# An antibody Fv against a helix-turn-helix regulator

The target was a helix-turn-helix transcriptional regulator from Actinomycetota, or possibly one domain of it. Its site was an arginine-rich surface of helices and adjoining loops.

Target sequence: MNTRVVYEVRRGGDMGAAVAAARRDRGLTQAELAEQLGIDRGYLAAIETGRTNRLIEHLLRALRRLGADVTVTWPAAPSAGASRVDR

Starting antibody Fv: VH: QVQLQESGPGLVKPSETLSLTCAVSGYSLTSDEEYGWIRQPPGKGLEWIGSINVNGNTWYNPSLKSRVTISVDTSKNQFSLKLSSVTAADTAVYYCAGLDLDIDGFDNWGQGTLVTVSS VL: QSVLTQPPSVSAAPGQKVTISCSGSSSNIGIFDVSWYQQLPGTAPKLLIYDNNQRPSGIPDRFSGSKSGTSATLGITGLQTGDEADYYCGTTDLSNNSVFGGGTKLEIK

Backbone model:
């Protein structure tokens, strides 16, 4: 049975919180993910703690007014013995 | 009844740091808002200084960015402004205000406090 | 320096109508919504219009807003002496700045 995490996004900061949760489920540190993305670890930390911008907030507001739900989904962390890297 | 109240010295000497605090009452600081500082020199228009969210992310007016620090203390329900190296050009009424992200507008303003830069 | 351009002043008699323009660019008004603020003499600004044309609770419907392209307009009908104030348009830009117009003084004569 494949289980997916579903993370609801209402504000731009929720996007960064989803990144943090998905990163932890993959067994990655912020330093490891930042290296994979080619960005500064401090910048990733800011994103994960809620950094956003007005364009993101504007788009999310437009979707809410249209009645849309925004979610981020990813495979749940394995319970035991499985790779933490998304396959 | 959300209220914002600026506090701090009304007189600052040139080259020193202007420091103000905005106390928010009637509501806890929220991720649904950003909290801004806007100033108005006597007889002139509004100038946005910068904003902060509850997570401490800041956005600063590029013309002031090198001199501005905005911070938030959610446990005290306050946010603050420091503007370093002031000159007479920094004399203004300073407002704190809440920007509601659902409407993208400053819908709640403090009464304003005059800060005069003079020796 | 004001990124958004407004006329410095407008005037009209009680009962008449005025419009106040706000001219911006494709990187601000062209993308983001416009708000308008009323500043009565000696007071803090107050949100008058948000989302280009929406009124907060307590703002009468004789205040209206519109946006077209990179410009916005505030309309005031049935002018009253209490409408004498400074009016500012505001928006955001692609660099996350909040920006204001230079302000328009409305005189009721």
């Amino acid at each position: 049975m494949n289980t997916r995490v579903v993370y609801e996004v209402r504000r731009g900061g929720d996007m960064g919180a989803a990144v943090a949760a998905a990163r932890r489920d993959r067994g990655l540190t912020q330093a490891e993910l930042a290296e994979q993305l080619g960005i500064d670890r401090g910048y990733l930390a800011a994103i994960e703690t809620g950094r956003t911008n007005r364009l993101i907030e504007h788009l999310l507001r437009a979707l809410r007014r249209l009645g849309a739900d925004v979610t981020v989904t990813w495979p749940a962390a394995p319970s035991a013995g499985a790779s933490r890297v998304d396959r | 009844q959300v209220q914002l109240q600026e506090s701090g010295p009304g007189l600052v000497k040139p080259s020193e740091t202007l420091s103000l605090t905005c106390a928010v009452s009637g509501y806890s600081l929220t991720s649904d808002e950003e909290y801004g500082w806007i100033r108005q020199p006597p007889g002139k228009g509004l100038e946005w200084i910068g904003s902060i969210n509850v997570n401490g992310n800041t956005w600063y007016n590029p013309s002031l960015k090198s001199r501005v620090t905005i911070s938030v203390d959610t446990s005290k329900n306050q946010f603050s402004l420091k503007l370093s190296s002031v000159t007479a050009a920094d004399t203004a009424v300073y407002y704190c205000a809440g920007l509601d992200l659902d409407i993208d507008g400053f819908d709640n303003w403090g009464q304003g406090t005059l800060v005069t830069v003079s020796s | 320096q004001s990124v958004l351009t407004q006329p410095p002043s407008v005037s009209a008699a009680p009962g008449q109508k005025v419009t106040i323009s706000c001219s911006g660019s494709s990187s601000n008004i062209g993308i983001f919504d416009v708000s308008w603020y009323q500043q009565l003499p000696g007071t803090a600004p107050k949100l008058l219009i948000y989302d280009n044309n929406q009124r907060p609770s307590g703002i009468p419907d004789r205040f209206s807003g519109s946006k077209s392209g990179t410009s916005a307009t505030l309309g005031i009908t049935g002018l009253q002496t209490g409408d004498e104030a400074d009016y500012y348009c505001g928006t955001t830009d692609l660099s996350n700045n909040s920006v204001f117009g230079g302000g328009t003084k409305l005189e009721i004569k």

All structures and effects on binding described here were computed, not measured in a laboratory. Numbering is sequential along each chain, with H: marking the binder's heavy chain, L: its light chain, and no prefix the target. Each variant was compared with its parent, the best design up to that point.

## H:D32L and L:F32Y

Once H:D32L and L:F32Y were made, the predicted interaction was severely undermined. In the parent, H:D32 formed a salt bridge with R11, and L:F32 lay against R54, L55 and H58. The variant had no reliable pose. Lost charge pairing was a plausible cause, but the added hydroxyl could not be excluded.

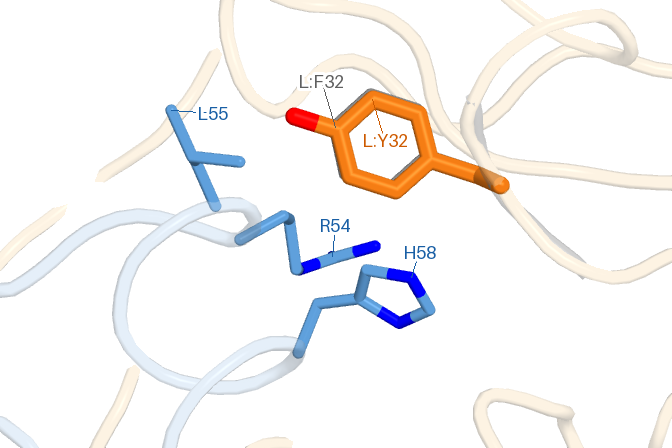
L:F32Y overlaid on the parent's pose near R54, L55 and H58, with the old side chain gray, the new one orange and target residues blue. Dashes in these pictures mark polar contacts in a single prediction; the discussion ignores those that don't recur across predictions.

## H:E34Y, H:W59L and H:L99W

With H:E34Y, H:W59L and H:L99W, predicted affinity fell steeply. H:E34 had paired with R54, H:L99 had touched the same arginine, and H:W59 had rested on T52. No dependable complex emerged, perhaps because bulky rings crowded R54 just as it lost an acidic partner.

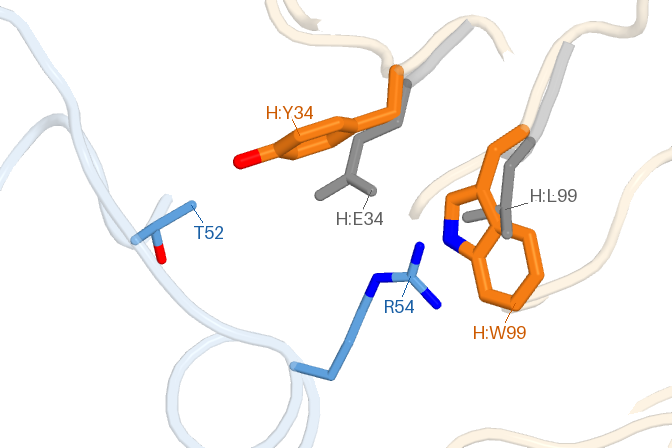
H:E34Y and H:L99W overlaid on the parent's pose near T52 and R54.

## H:E34I

After H:E34I alone, the binder was expected to bind far more loosely. Isoleucine could not reproduce the CDR-H1 salt bridge to R54, and the pose became uncertain. This parent apparently depended on the glutamate.

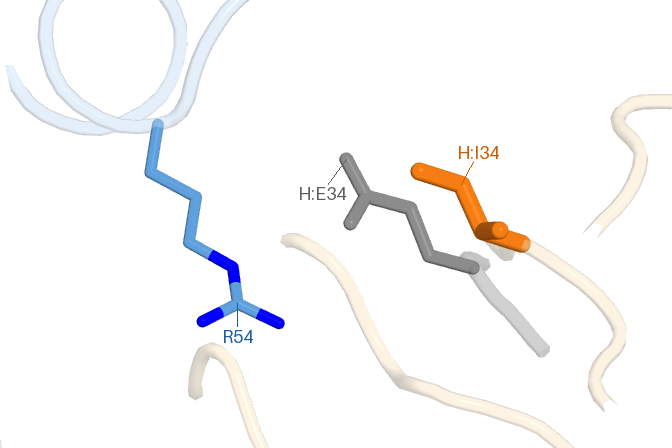
H:E34I beside R54.

## H:N57F, H:L99I and H:D102Y

Engineered into the parent, H:N57F, H:L99I and H:D102Y greatly loosened predicted binding, leaving no credible pose. H:N57 had hydrogen-bonded to the R51 backbone, and H:L99 had contacted R54. H:D102, in CDR-H3, had bridged R11 and R64, so removing its charge was a likely, though unisolated, liability.

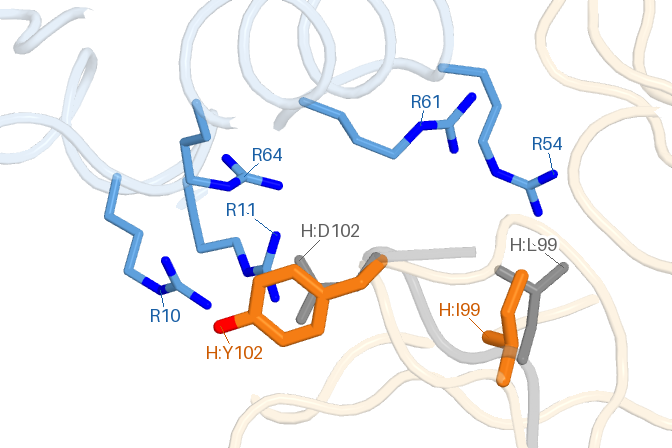
H:D102Y and H:L99I overlaid on the parent's pose among R10, R11, R54, R61 and R64.

## H:S31D and H:N57F

The changes H:S31D and H:N57F brought an improvement in predicted binding. Serine had only grazed R11, whereas H:D31 formed a salt bridge with R10. In CDR-H2, H:F57 gave up the hydrogen bond to the R51 backbone but still lay against that residue, a suitable partner for an aromatic ring. Either change could have supplied the gain, and both were carried forward.

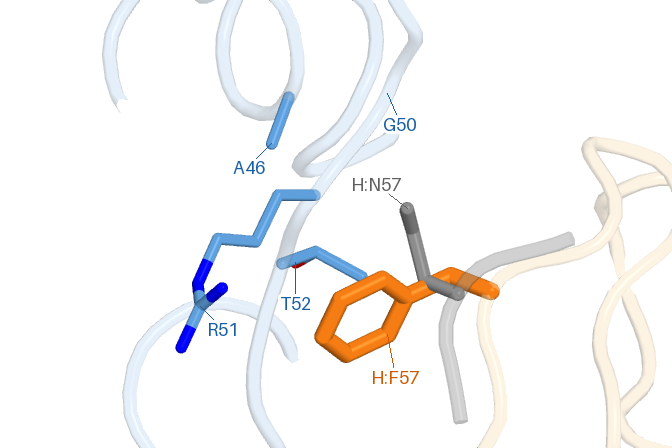
H:N57F near A46, G50, R51 and T52.

## H:F57Y and L:D51Q

Once H:F57Y and L:D51Q were introduced, the modelled interaction was much weaker. Tyrosine kept the packing against R51 and added a hydrogen bond to it, but L:Q51 merely brushed R61 and R65 where aspartate had paired with R65. Elsewhere, CDR-H3 lost contacts with E57 and R65 and gained hydrogen bonds to H58 and R61. The new bonds seemingly did not compensate for the missing salt bridge.

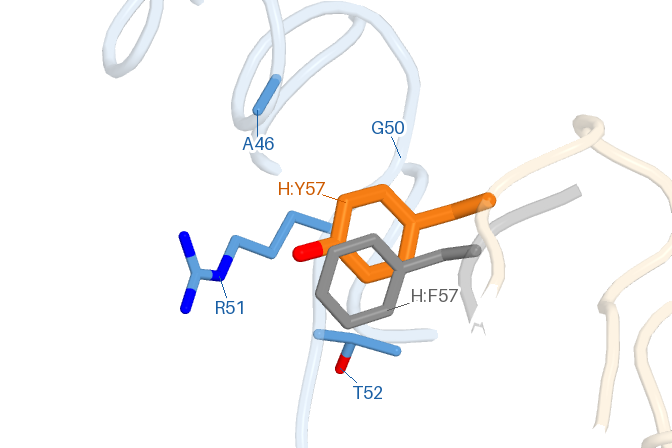
H:F57Y near A46, G50, R51 and T52.

## H:F57T, H:L101Y and H:D102Q

With H:F57T, H:L101Y and H:D102Q, computed affinity dropped sharply and no convincing pose remained. The changes removed the ring against R51, enlarged the leucine touching E57, and neutralized the aspartate between R11 and R64. Glutamine can hydrogen-bond to arginine but offers no opposing charge, which may have contributed.

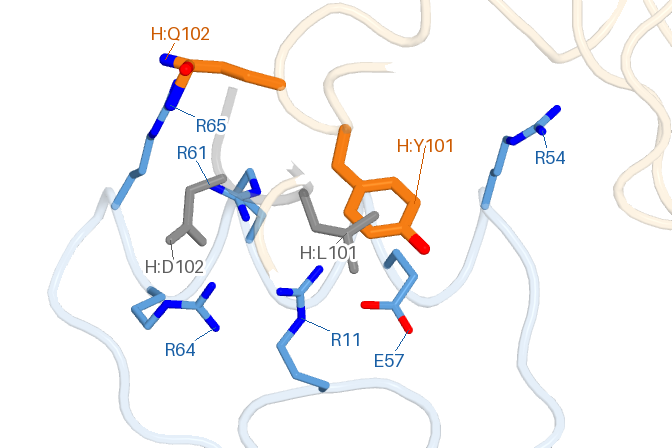
H:L101Y and H:D102Q among R11, R54, E57, R61, R64 and R65.

## H:N53D, H:W59E and L:N96D

After H:N53D, H:W59E and L:N96D, the binder was predicted to bind tighter. H:E59 exchanged tryptophan's packing on T52 for a salt bridge with R51. L:D96 kept the contact with N53 and the hydrogen bond to the R54 backbone, and now also lay against R54. H:D53 made no consistent contact, where asparagine had skimmed G50 and T52, and H:E34 stopped packing against R54 while still pairing with it. Added negative charge probably suited this basic surface, and all three changes entered the parent.

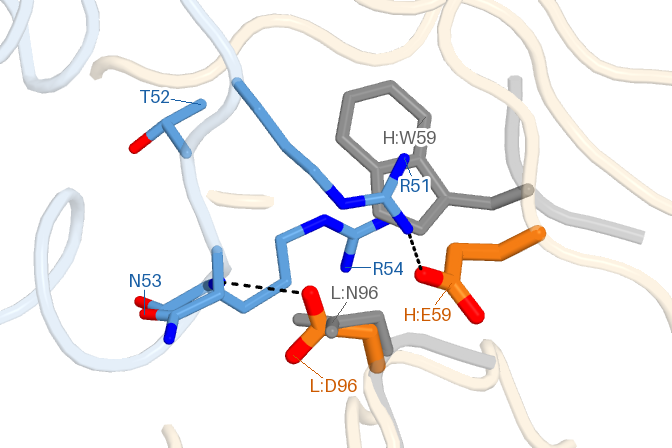
L:N96D and H:W59E near R51, T52, N53 and R54.

## H:F57L, H:L99F and H:D104G

Built into the new parent, H:F57L, H:L99F and H:D104G loosened predicted binding considerably. H:F57 had by now spread across A46, T49, G50 and R51, whereas leucine scarcely reached R51 and T52. H:F99 maintained contact with R54, but glycine abolished the H:D104 salt bridge to it. The H:E59 pairing with R51 and the L:I31 backbone bond to H58 also vanished, suggesting a wider disturbance.

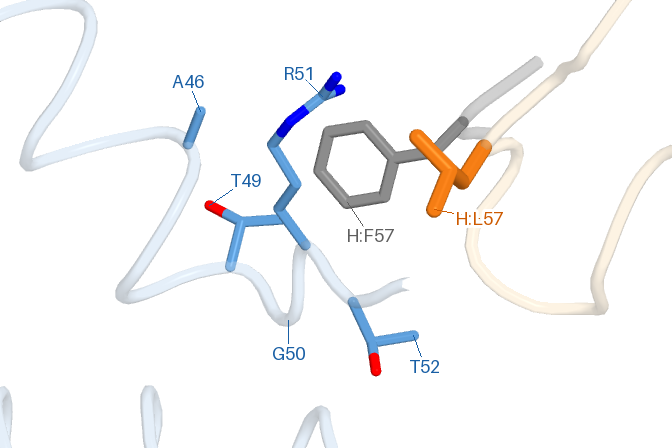
H:F57L near A46, T49, G50, R51 and T52.

## H:F57A, H:L99Q and H:D104Q

The changes H:F57A, H:L99Q and H:D104Q produced a large decline in predicted binding. Alanine removed the ring covering A46 and T49 to R51, while the glutamines replaced a nonpolar and an acidic partner of R54. The complex could not be placed reliably, and the causes could not be separated.

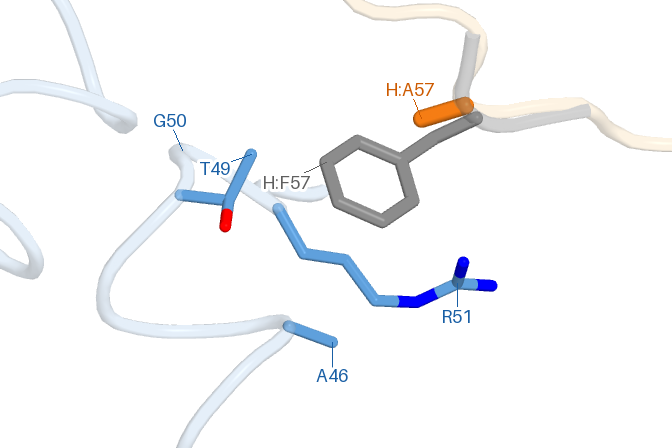
H:F57A overlaid on the parent's pose near A46, T49, G50 and R51.

## H:F57Q

Once H:F57Q was made, the predicted interaction was badly undermined, with no trustworthy pose. This isolated change suggested that a flexible amide could not replace the flat ring over A46, T49, G50 and R51. Although the starting design had docked with asparagine here, this parent seemed to rely on phenylalanine.

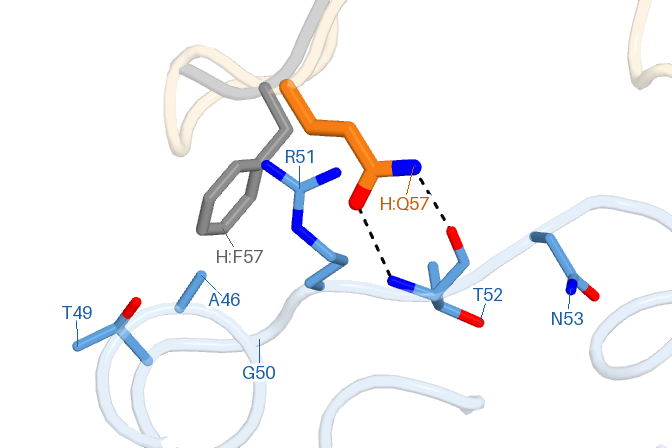
H:F57Q near A46, T49, G50, R51, T52 and N53.

## H:D32Q, H:D104E and L:D51W

With H:D32Q, H:D104E and L:D51W, expected affinity fell markedly and the pose was unresolved. H:D32 had paired with R10 and R11, H:D104 with R54, and L:D51 with R65. Glutamate preserved charge at a longer reach, but neutralizing the other aspartates may have released both flanks of the site.

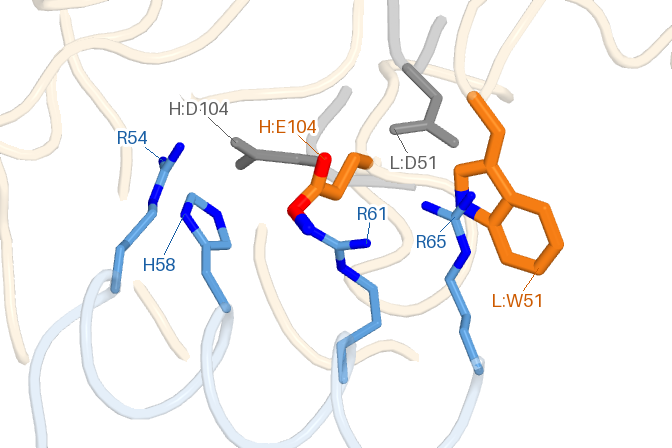
H:D104E and L:D51W near R54, H58, R61 and R65.

## H:E34I in the later parent

After H:E34I, the binder was this time predicted to bind tighter. Isoleucine gave up the salt bridge with R54 and nestled against T52 and R54. The contacts did not fully explain the reversal from the earlier variant. Possibly the acids added since had made the glutamate dispensable, letting nonpolar packing pay off. The change was carried forward.

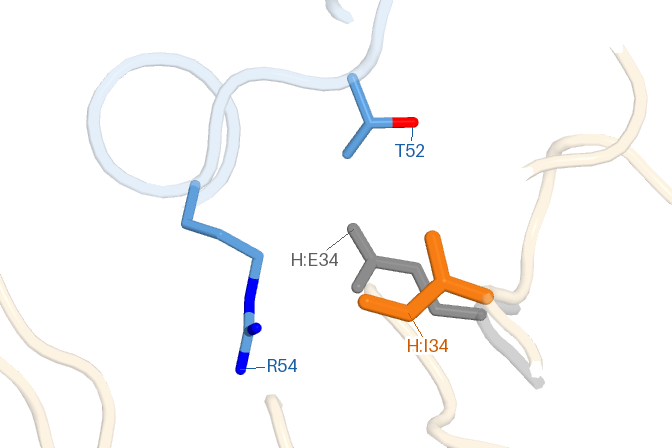
H:E34I beside T52 and R54.

## L:F32G

Introduced into this parent, L:F32G greatly loosened modelled binding and left no secure pose. The CDR-L1 ring had covered R54, L55 and H58. Glycine offered no side chain in its place, implying that this packing helped anchor the light chain.

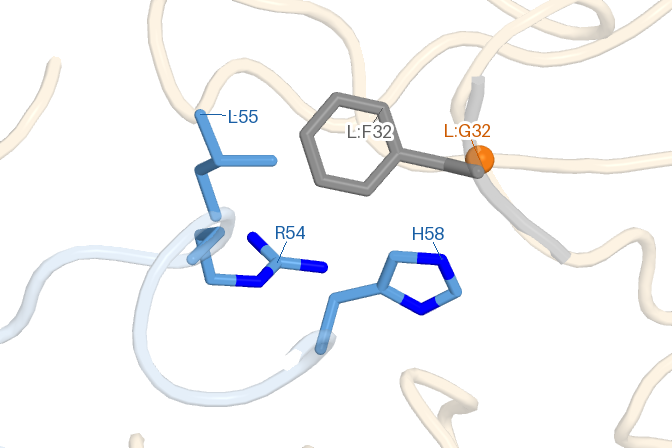
L:F32G overlaid on the parent's pose near R54, L55 and H58.

## H:I34K and L:L94I

The changes H:I34K and L:L94I led to a decline in predicted binding. Lysine still touched R54, but lost the packing against T52 and brought a positive charge close to the arginine. L:94 only skimmed L55 with either side chain, making repulsion the likelier explanation.

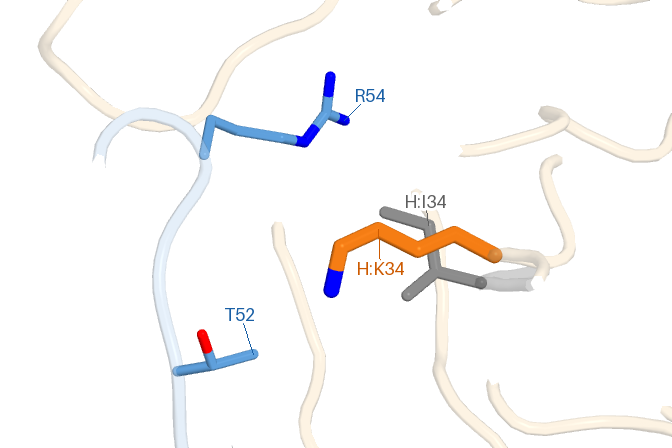
H:I34K beside T52 and R54.

## What the target wants from a binder

The best design carried H:S31D, H:E34I, H:N53D, H:N57F, H:W59E and L:N96D. It had a confidently modelled interface and far better predicted binding than the start.

Final sequence: VH: QVQLQESGPGLVKPSETLSLTCAVSGYSLTDDEIYGWIRQPPGKGLEWIGSIDVNGFTEYNPSLKSRVTISVDTSKNQFSLKLSSVTAADTAVYYCAGLDLDIDGFDNWGQGTLVTVSS VL: QSVLTQPPSVSAAPGQKVTISCSGSSSNIGIFDVSWYQQLPGTAPKLLIYDNNQRPSGIPDRFSGSKSGTSATLGITGLQTGDEADYYCGTTDLSDNSVFGGGTKLEIK

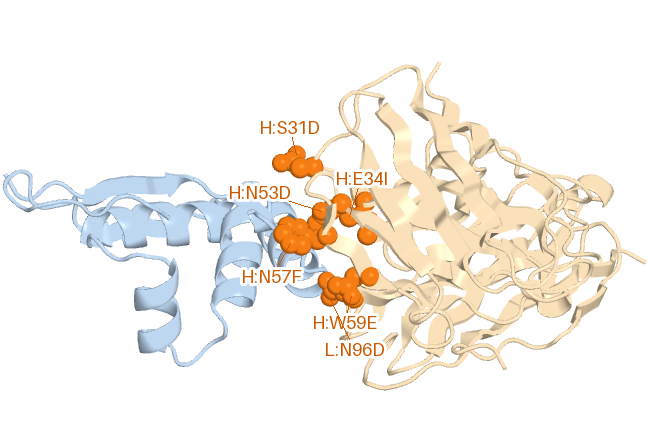
The final complex, with the target pale blue, the binder pale orange and side chains differing from the start as orange spheres.

The predictions favored acids facing the arginines: H:D31 and H:D32 at R10 and R11, H:E59 at R51, H:D102 at R11 and R64, H:D104 at R54 and R61, and L:D51 at R65. Support for each came from contacts and combined changes, never from an isolated one. In the final complex, H:D53 also hydrogen-bonded to T52.

Among these charges, the predictions favored phenylalanine at H:57, against A46, T49 and R51, and at L:32, against R54, L55 and H58. The central R54 was enclosed by nonpolar H:I34 and H:L99 and by hydrogen bonds from L:T92, L:D96 and L:S98.

The predictions argued against neutralizing the bridging aspartates, removing either phenylalanine ring, or placing a positive charge beside R54. At H:34 the preference depended on context, with isoleucine favored over glutamate only after the surrounding interface had gained its additional acids and H:F57.